# Side-chain changes in a minibinder against a flavodoxin-like protein

The starting design is a helical minibinder of 82 residues, and modeling finds no reliable placement for it on its target, a flavodoxin-like domain-containing protein from Bacillota. All structures and effects described here are computed predictions, untested by experiment.

Target sequence: MKYAVVYCSHTGNTKRVAEAIAQVIPAEDMLYFGIPDMDATKDADVIFAGFWTDKGSCPSALLDYFSSLHNKQIVLFGTCGFGGSAEYYDMILQRVSAFIEDDCTYVDGFMCQGKMPMELRERYERAKEDPKKIERILDNFDMALSHPDENDLRQAKAFTQIILRSIA

Starting binder sequence: SMKEIIKKLRKEANELVEKYKALPLDVPLDELYDLGYEAGEFEARAIKALPKANKKQKKQLRKLMYKVHKAVLKRGKEILGF

Predicted starting complex, target first:
């Protein structure tokens, strides 16, 4: 089995998760690590594809890449600015996986929280909305500041180990 | 019929794209997120249709989802500043 890890990252959060995943994959089996690139990944059997999101969107560069993939096994990973339940993260993964072509297989996915830009926090602080709603949003922002944390990266590695055993 | 479903979804997609383009940069965050909910409901209907569609129709559905997705990302980035 030959592997590639591709990611789209805004503030480096998704890249950190991608790096953790790559540490688990045997170096002799890793064909490519970087931004989406069809030519560089064409010989991979399994693609780990990473994205960032705030509400279930993913970068268009990743969706463009998915349209070029055929006969691949695809494992998704991502970072989300809003913390949430496993159900919420599964909904995000389902939405992104819908862009994968029919001749590809969605294997499984991993999500964790990632820090949001400080500029966004400042916008929420100035927003003229329900104070209790704004307080919850700012609490989420502050919780997200430390993510992805070491526990998140450990979980990404454990997830990857399970995937490698299930595919092999 | 799947042709009627795609026709309705194409109209919704075009309307959503125009709504995103029309958002002011200082839009209240609640209004941005309300439109995001509408886009999510569109996507859910398109995803529900995918298993029932033939190969050509699936490409049409994914193209519509992609069109809305790009509009959401482009305008959201401009409004939120990243």
């Amino acid at each position: 089995m030959k592997y590639a890890v591709v990611y789209c990252s805004h503030t480096g959060n998704t890249k950190r998760v991608a790096e953790a995943i790559a540490q688990v994959i045997p170096a002799e089996d890793m064909l490519y690590f970087g931004i989406p690139d069809m030519d560089a990944t064409k010989d991979a059997d399994v693609i780990f594809a990473g994205f960032w999101t705030d509400k279930g969107s993913c970068p268009s560069a990743l969706l463009d890449y998915f349209s070029s993939l055929h006969n691949k096994q695809i494992v998704l990973f991502g970072t989300c600015g809003f913390g949430g339940s496993a159900e919420y993260y599964d909904m995000i993964l389902q939405r992104v996986s819908a862009f994968i072509e029919d001749d590809c297989t969605y294997v499984d996915g991993f999500m964790c929280q990632g820090k949001m830009p400080m500029e966004l926090r400042e916008r929420y602080e100035r927003a003229k909305e329900d104070p209790k709603k704004i307080e919850r949003i700012l609490d989420n922002f502050d919780m997200a500041l430390s993510h992805p944390d070491e526990n998140d990266l450990r979980q990404a590695k454990a997830f990857t180990q399970i995937i490698l055993r299930s595919i092999a | 019929s799947m042709k009627e479903i795609i026709k309705k979804l194409r109209k919704e997609a075009n309307e959503l794209v125009e709504k995103y383009k029309a958002l002011p940069l200082d839009v209240p965050l609640d209004e941005l997120y309300d439109l995001g909910y509408e886009a999510g409901e569109f996507e859910a209907r398109a995803i529900k249709a995918l298993p029932k569609a033939n190969k050509k129709q699936k490409k049409q559905l994914r193209k519509l989802m992609y069109k809305v997705h790009k509009a959401v990302l482009k305008r959201g980035k401009e409004i939120l500043g990243f």

Every change is made in the binder. Each design is compared with its parent, the best design up to that point.

## Design 1

We evaluate leucine 29 to phenylalanine in helix 2 and lysine 58 to aspartate in helix 3. Without a settled pose, neither original residue has assignable contacts. This binder is predicted to bind more weakly than the parent and is set aside. Its placement is also uncertain, so no contact explains the loss.

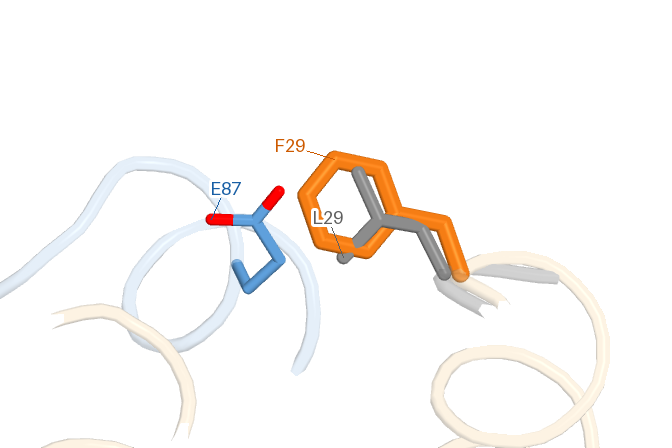
Leucine 29 to phenylalanine with target Glu87, the old binder overlaid on the new pose (old side chain gray, new orange, target residues blue). The close-ups each come from a single predicted structure, whose polar contacts are dashed; the discussion ignores those that don't recur across predictions.

## Design 2

Modeled here are tyrosine 33 to aspartate in helix 2, and lysine 58 to tyrosine and arginine 62 to tyrosine in helix 3, all at sites without defined partners. Together they appear to impair predicted binding and are dropped. The binder becomes more negative, but its unresolved pose leaves the cause open.

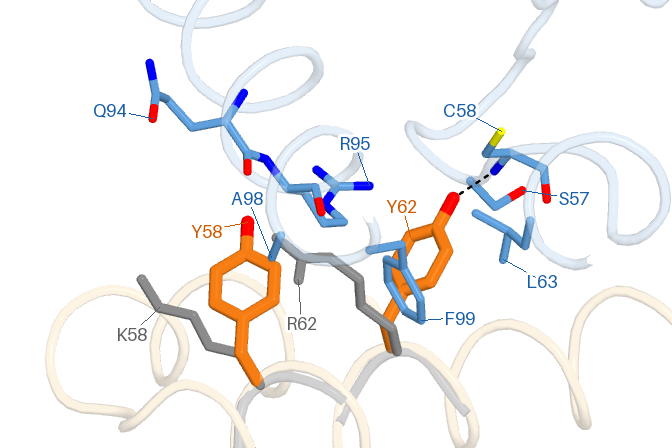
Arginine 62 to tyrosine and lysine 58 to tyrosine with target residues including Leu63, Arg95 and Phe99, the old binder overlaid on the new pose.

## Design 3

Arginine 62 to valine shortens a helix 3 side chain whose contacts are still undefined. Our calculations indicate that it disfavors complex formation, so the starting design remains the parent. No dependable pose emerges, although valine's low helix propensity could contribute.

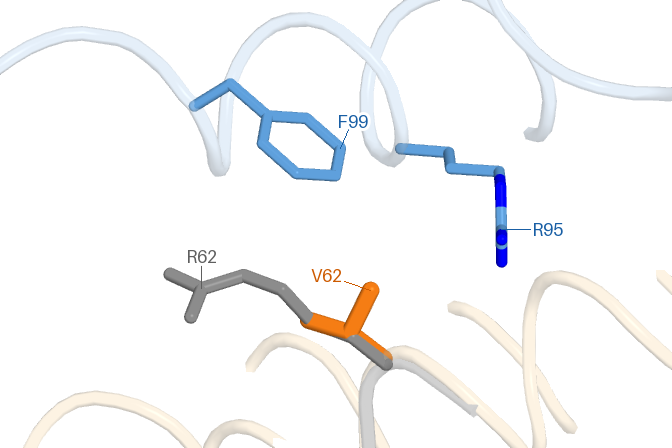
Arginine 62 to valine with target Arg95 and Phe99, the old binder overlaid on the new pose.

## Design 4

Proline 28 to arginine, in the loop before helix 2, accompanies leucine 64 to isoleucine and leucine 73 to alanine in helix 3. None of the original residues has an established partner. In the model, this variant behaves as a greatly improved binder, and it becomes the parent.

The binder now has a defined pose. Arg28 hydrogen-bonds to the backbone of target Lys128, Ala73 grazes target Asp54, Lys55 and Ser60, and Ile64 makes no persistent contact. A smaller residue at position 73 may let helix 3 approach the target, but the three contributions cannot be separated.

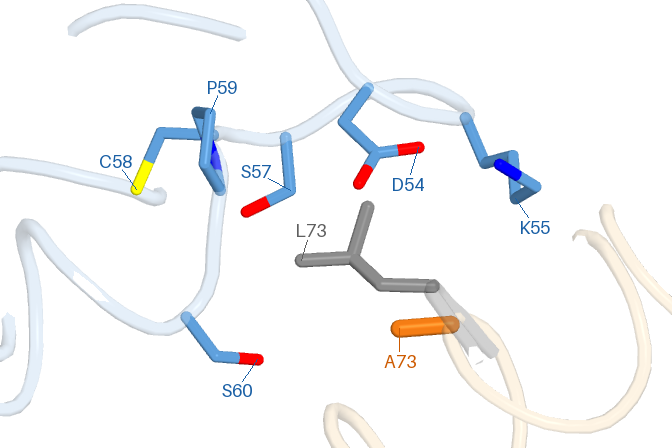
Leucine 73 to alanine with target residues including Asp54, Lys55 and Ser60.

## Design 5

Isoleucine 79 to valine trims a residue near the end of helix 3 that forms a backbone hydrogen bond with target Arg123. The change is predicted to hurt binding severely and is discarded. Val79 keeps that bond, so the contacts do not account for the loss.

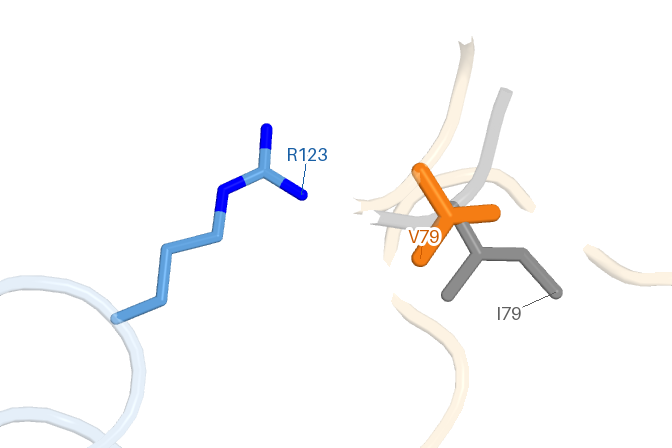
Isoleucine 79 to valine with target Arg123.

## Design 6

This design combines tyrosine 33 to leucine in helix 2 with glutamine 57 to glutamate and glycine 76 to lysine in helix 3. In the parent, Tyr33 hydrogen-bonds to target Tyr124, Gln57 has no stable partner, and Gly76 brushes target Lys55. The set is expected to weaken binding greatly and is not kept.

Leu33 rests against target Lys55, Lys76 forms a salt bridge with target Asp54, and Glu57 stays unengaged. Binder Tyr66 moves from target Phe99 to Asp64, binder His69 trades its hydrogen bond with target Ser60 for contact with Ser57, and binder Glu43 loses its packing against target Arg95. The new ion pair probably cannot offset this wider disturbance.

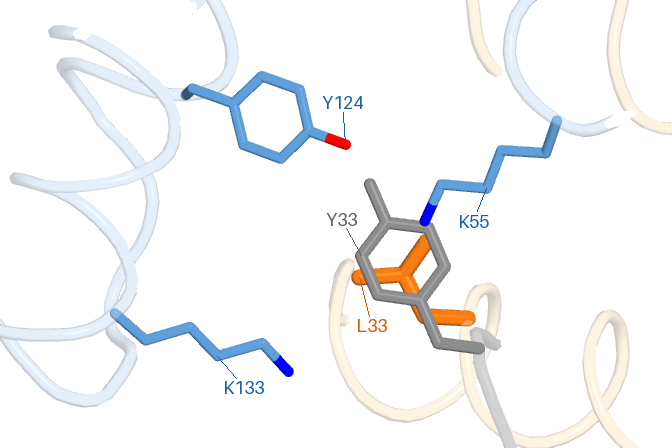
Tyrosine 33 to leucine with target Lys55, Tyr124 and Lys133.

## Design 7

We evaluate glycine 40 to aspartate, at a helix 2 site in marginal contact with target Arg95. This binder is predicted to bind far more weakly than the parent, which stands. Asp40 gains a salt bridge with target Arg95, but binder His69 leaves target Ser60 for Ser57 and Phe99. Making room for a side chain here may unseat the neighboring helix, despite the matched charges.

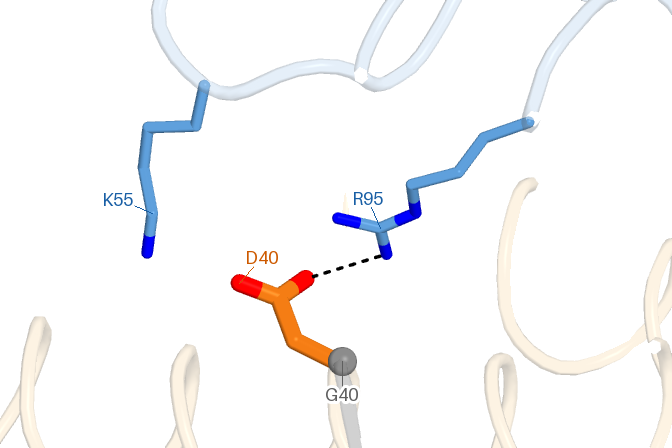
Glycine 40 to aspartate with target Lys55 and Arg95.

## Design 8

The modeled change is arginine 62 to leucine. From helix 3, the arginine hydrogen-bonds to the target backbone at Ala98 and Ile100, lies against target Phe99, and forms salt bridges with target Glu101 and Asp102. Replacing it appears to impair computed binding greatly, so arginine stays.

The binder adopts a different pose, with Leu62 against target Gln94, Arg95 and Ala98. Leucine offers neither positive charge nor side-chain hydrogen-bond donors, which suggests that the guanidinium group helps hold the parent in place.

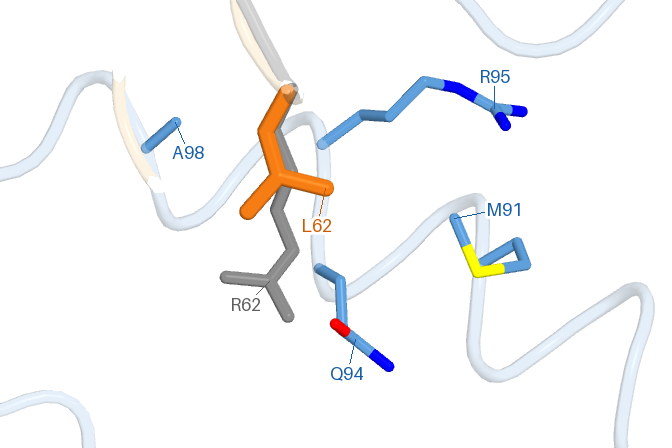
Arginine 62 to leucine with target Met91, Gln94, Arg95 and Ala98, the old binder overlaid on the new pose.

## Design 9

Leucine 32 to tyrosine alters a helix 2 residue with no lasting target contact. Our calculations indicate that it favors complex formation, and this design becomes the parent. Tyr32 only skims target Lys55. The longer aromatic side chain may cover the interface edge, though so light a contact hardly explains the gain.

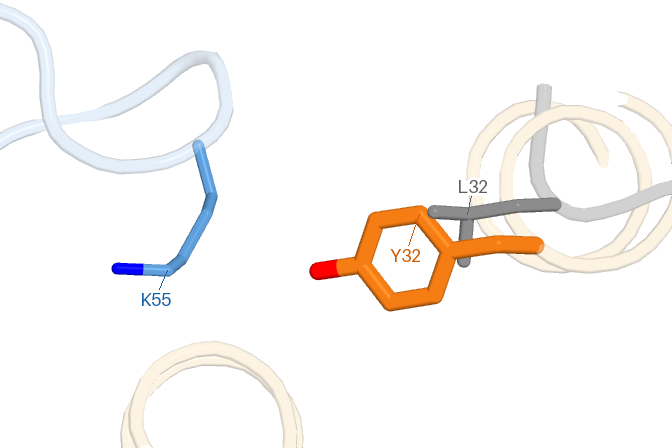
Leucine 32 to tyrosine with target Lys55.

## Design 10

Tyrosine 66 to lysine and glycine 76 to aspartate both fall in helix 3. Tyr66 lies against target Leu63 and Phe99 and hydrogen-bonds to target Asp64, while Gly76 just reaches target Lys55. The modeled variant behaves as a severely compromised binder and is dropped.

Lys66 retains the packing but not the hydrogen bond, and Asp76 sits near the like-charged target Asp54. Binder Tyr33 picks up target Asp54 and Lys55, but binder His69 loses target Ser60, and binder Glu43 no longer packs against target Arg95. Ring loss and repulsion may both matter. Since lysine at position 76 also accompanies a large predicted loss, crowding there is another candidate.

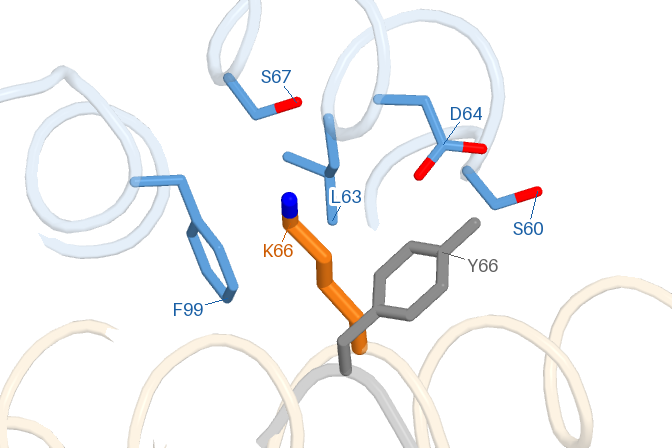
Tyrosine 66 to lysine with target residues including Leu63, Asp64 and Phe99.

## Design 11

Aspartate 30 to serine and glycine 36 to leucine both lie in helix 2. Asp30 is close to the similarly charged target Glu129, and Gly36 has no regular partner. The paired change is predicted to help binding and is carried forward.

Ser30 makes backbone and side-chain hydrogen bonds with target Glu129, and Leu36 leans on target Lys55, although binder Arg62 loses its salt bridge with target Glu101. Relief of repulsion, nonpolar contact along the lysine, or both could underlie the gain.

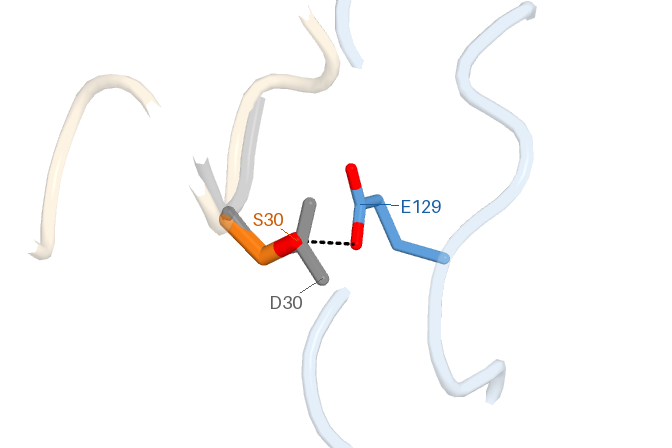
Aspartate 30 to serine with target Glu129.

## Design 12

Arginine 28 to lysine in the loop joins tyrosine 33 to aspartate and leucine 36 to glycine in helix 2. Arg28 engages the backbone of target Lys128 and the carboxylate of target Glu129, Tyr33 packs and hydrogen-bonds with target Tyr124, and Leu36 contacts target Lys55. These changes are expected to weaken binding, and the parent is retained.

Lys28 scarcely reaches the arginine's partners, Gly36 is disengaged, and Asp33 forms a salt bridge with target Lys133. Losing two packing side chains plausibly costs more than this bridge returns.

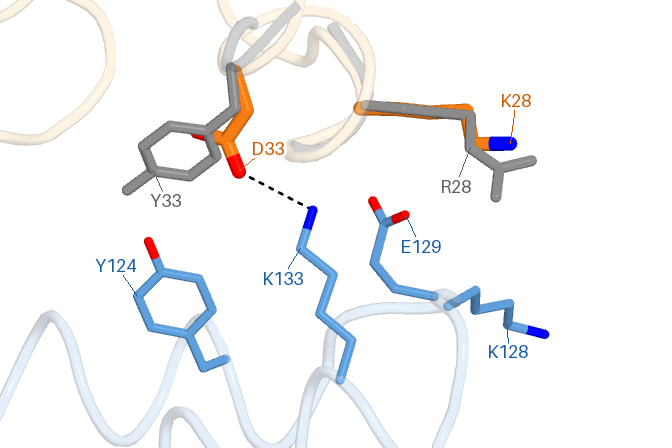
Tyrosine 33 to aspartate and arginine 28 to lysine with target Tyr124, Lys128, Glu129 and Lys133.

## Design 13

We evaluate arginine 28 to lysine with glutamate 43 to phenylalanine. The loop arginine holds target Lys128 and Glu129, while Glu43 in helix 2 both packs and forms a salt bridge with target Arg95. This binder is predicted to bind about as strongly as the parent and does not replace it.

Lys28 rests on target Glu129 and Phe43 on target Arg95, without salt bridges. Binder Arg62 gains contacts with target Phe99 and Glu101, and binder His69 a hydrogen bond to target Ser57. These additions, with the preserved packing, may balance the lost ion pairs.

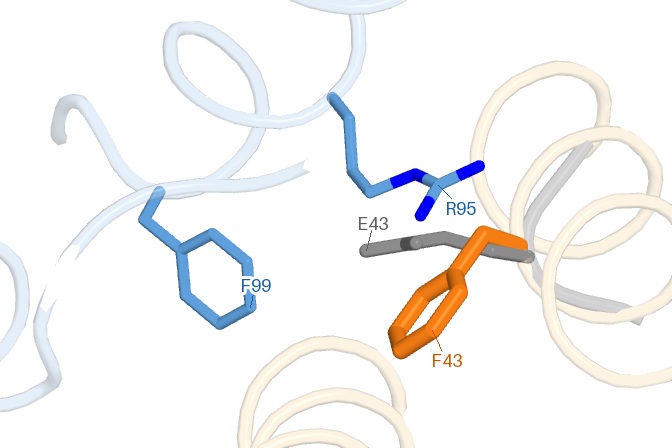
Glutamate 43 to phenylalanine with target Arg95 and Phe99.

## Design 14

Here we model lysine 58 to arginine, where the helix 3 lysine packs against target Asp102 and forms a salt bridge with it. The change appears to leave predicted binding essentially unaffected, and lysine is kept. Arg58 makes the same contacts, suggesting that either long cationic side chain serves.

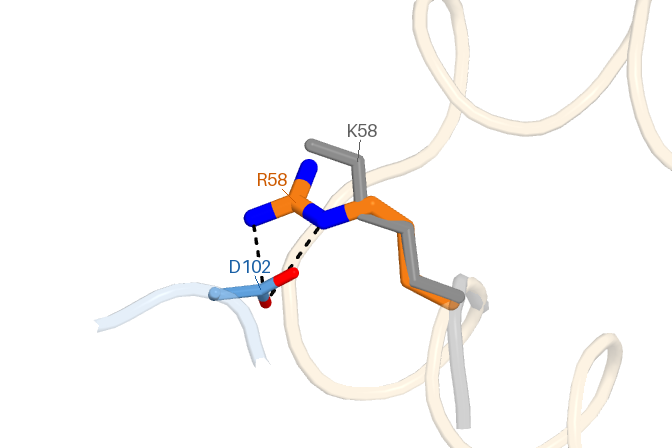
Lysine 58 to arginine with target Asp102.

## Design 15

Leucine 36 to asparagine and leucine 50 to threonine in helix 2 come with methionine 65 to tryptophan in helix 3. The original residues sit against target Lys55, Ala98 and Phe99, respectively. Our calculations indicate that the combination strongly disfavors complex formation, and it is discarded. The binder no longer has a reliable pose. Added polarity at two packing sites or excess bulk at the third could be responsible.

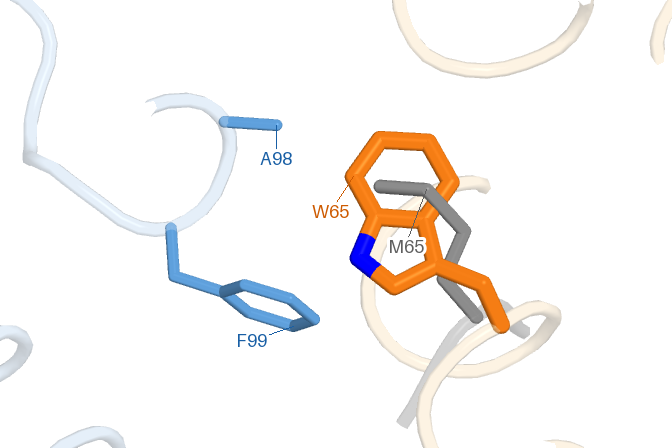
Methionine 65 to tryptophan with target Ala98 and Phe99.

## Design 16

Arginine 62 to serine in helix 3 is paired with phenylalanine 82 to asparagine at the C terminus. Arg62 bonds to the target backbone at Ala98 and Ile100 and pairs with target Asp102. Phe82 nestles against target Trp52 and Leu120, with a backbone hydrogen bond to target Lys55. In the calculation, this variant behaves as a much poorer binder and is not adopted. Its placement becomes uncertain, possibly because a polar anchor and a hydrophobic anchor are removed together.

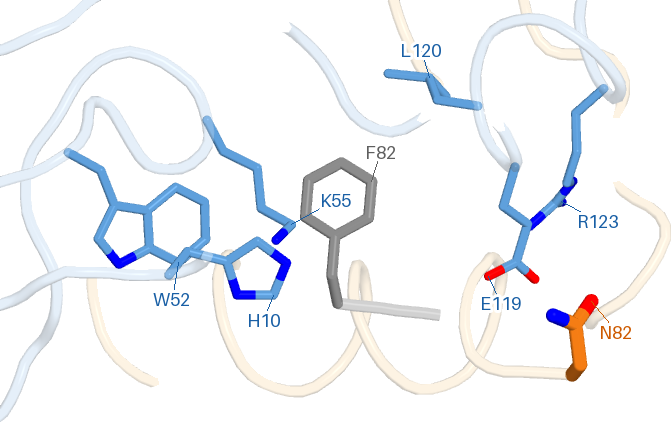
Phenylalanine 82 to asparagine with target residues including Trp52, Lys55 and Leu120, the variant overlaid on the parent's pose.

## Design 17

Arginine 28 to proline in the loop accompanies serine 30 to aspartate and tyrosine 37 to lysine in helix 2. Arg28 engages target Lys128 and Glu129, Ser30 hydrogen-bonds to the same glutamate, and Tyr37 has no consistent partner. The combined change is predicted to be roughly neutral for binding, so the parent stays.

Pro28 grazes target Glu129, and Lys37 remains unengaged. Asp30 keeps the backbone bond and packs against target Glu129 despite their like charges, while forming a salt bridge with target Lys133. Binder Val27, Arg62 and Phe82 gain contacts with target Arg123, Glu101 and Pro117, respectively, which may compensate. Neither Arg28 nor Ser30 seems indispensable.

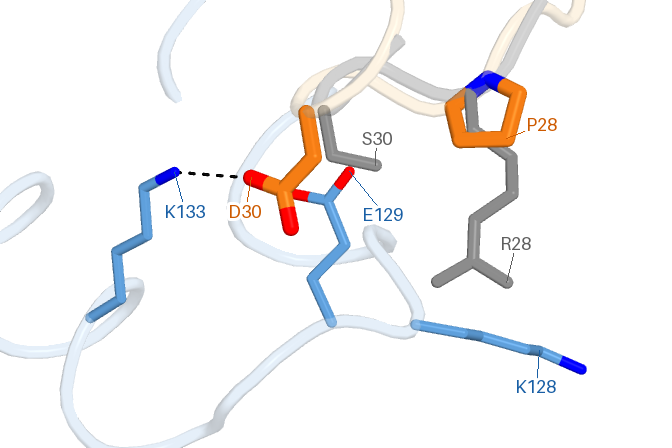
Serine 30 to aspartate and arginine 28 to proline with target Lys128, Glu129 and Lys133.

## Design 18

Isoleucine 47 to tryptophan in helix 2 is combined with leucine 80 to lysine in helix 3. Ile47 fits against target Arg95 and Ala98, and Leu80 forms a backbone hydrogen bond with target Arg123. The pair is expected to weaken binding sharply and is not kept.

The pose shifts, leaving Trp47 on target Gln94 and Lys80 in faint contact with target Leu120. Binder Tyr33 exchanges packing on target Tyr124 for contacts including target Lys55, and binder Lys58 loses target Asp102. The bulky indole may displace the helices, although the lysine could also contribute.

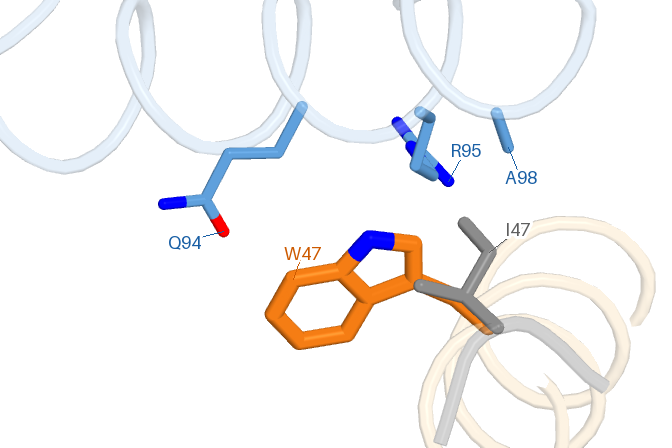
Isoleucine 47 to tryptophan with target Gln94, Arg95 and Ala98.

## The resulting binder and what the target favors

Design 11 is the best overall, with a confidently modeled interface and far better predicted binding than the start. It carries proline 28 to arginine, aspartate 30 to serine, leucine 32 to tyrosine, glycine 36 to leucine, leucine 64 to isoleucine and leucine 73 to alanine.

Final binder sequence: SMKEIIKKLRKEANELVEKYKALPLDVRLSEYYDLLYEAGEFEARAIKALPKANKKQKKQLRKIMYKVHKAVAKRGKEILGF

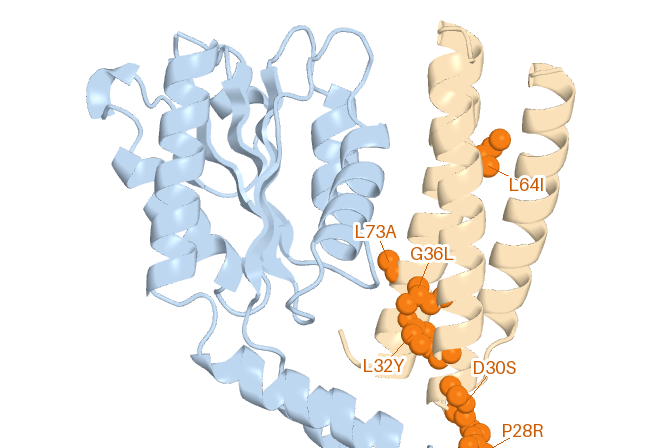
The final complex, with the target pale blue, the binder pale orange, and side chains that differ from the start as orange spheres.

On binder helix 3, the predictions favor arginine at position 62, reaching the target backbone at Ala98 and Ile100, and either lysine or arginine at 58 for target Asp102. Binder Met65 and Tyr66 cover target Phe99, while binder His69 hydrogen-bonds to target Ser60, a link lost in several of the poorest designs. At the C-terminal end, positions 79 and 80 bond through the backbone to target Arg123, with isoleucine preferred to valine at 79, and an aromatic residue at 82 meets target Trp52 and Leu120.

On helix 2, the predictions favor tyrosine at 32, tyrosine at 33 against target Tyr124, and aliphatic side chains at 36, 47 and 50 against target Lys55, Arg95 and Ala98. Binder positions 28, 30, 37 and 43 appear more tolerant. Many of these preferences rest on combined changes and remain tentative.

The predictions also favor small residues at binder positions 40, 73 and 76, although only position 40 is examined alone. They argue against making the packing residues polar or much bulkier, and against adding a salt bridge at the cost of the surrounding fit.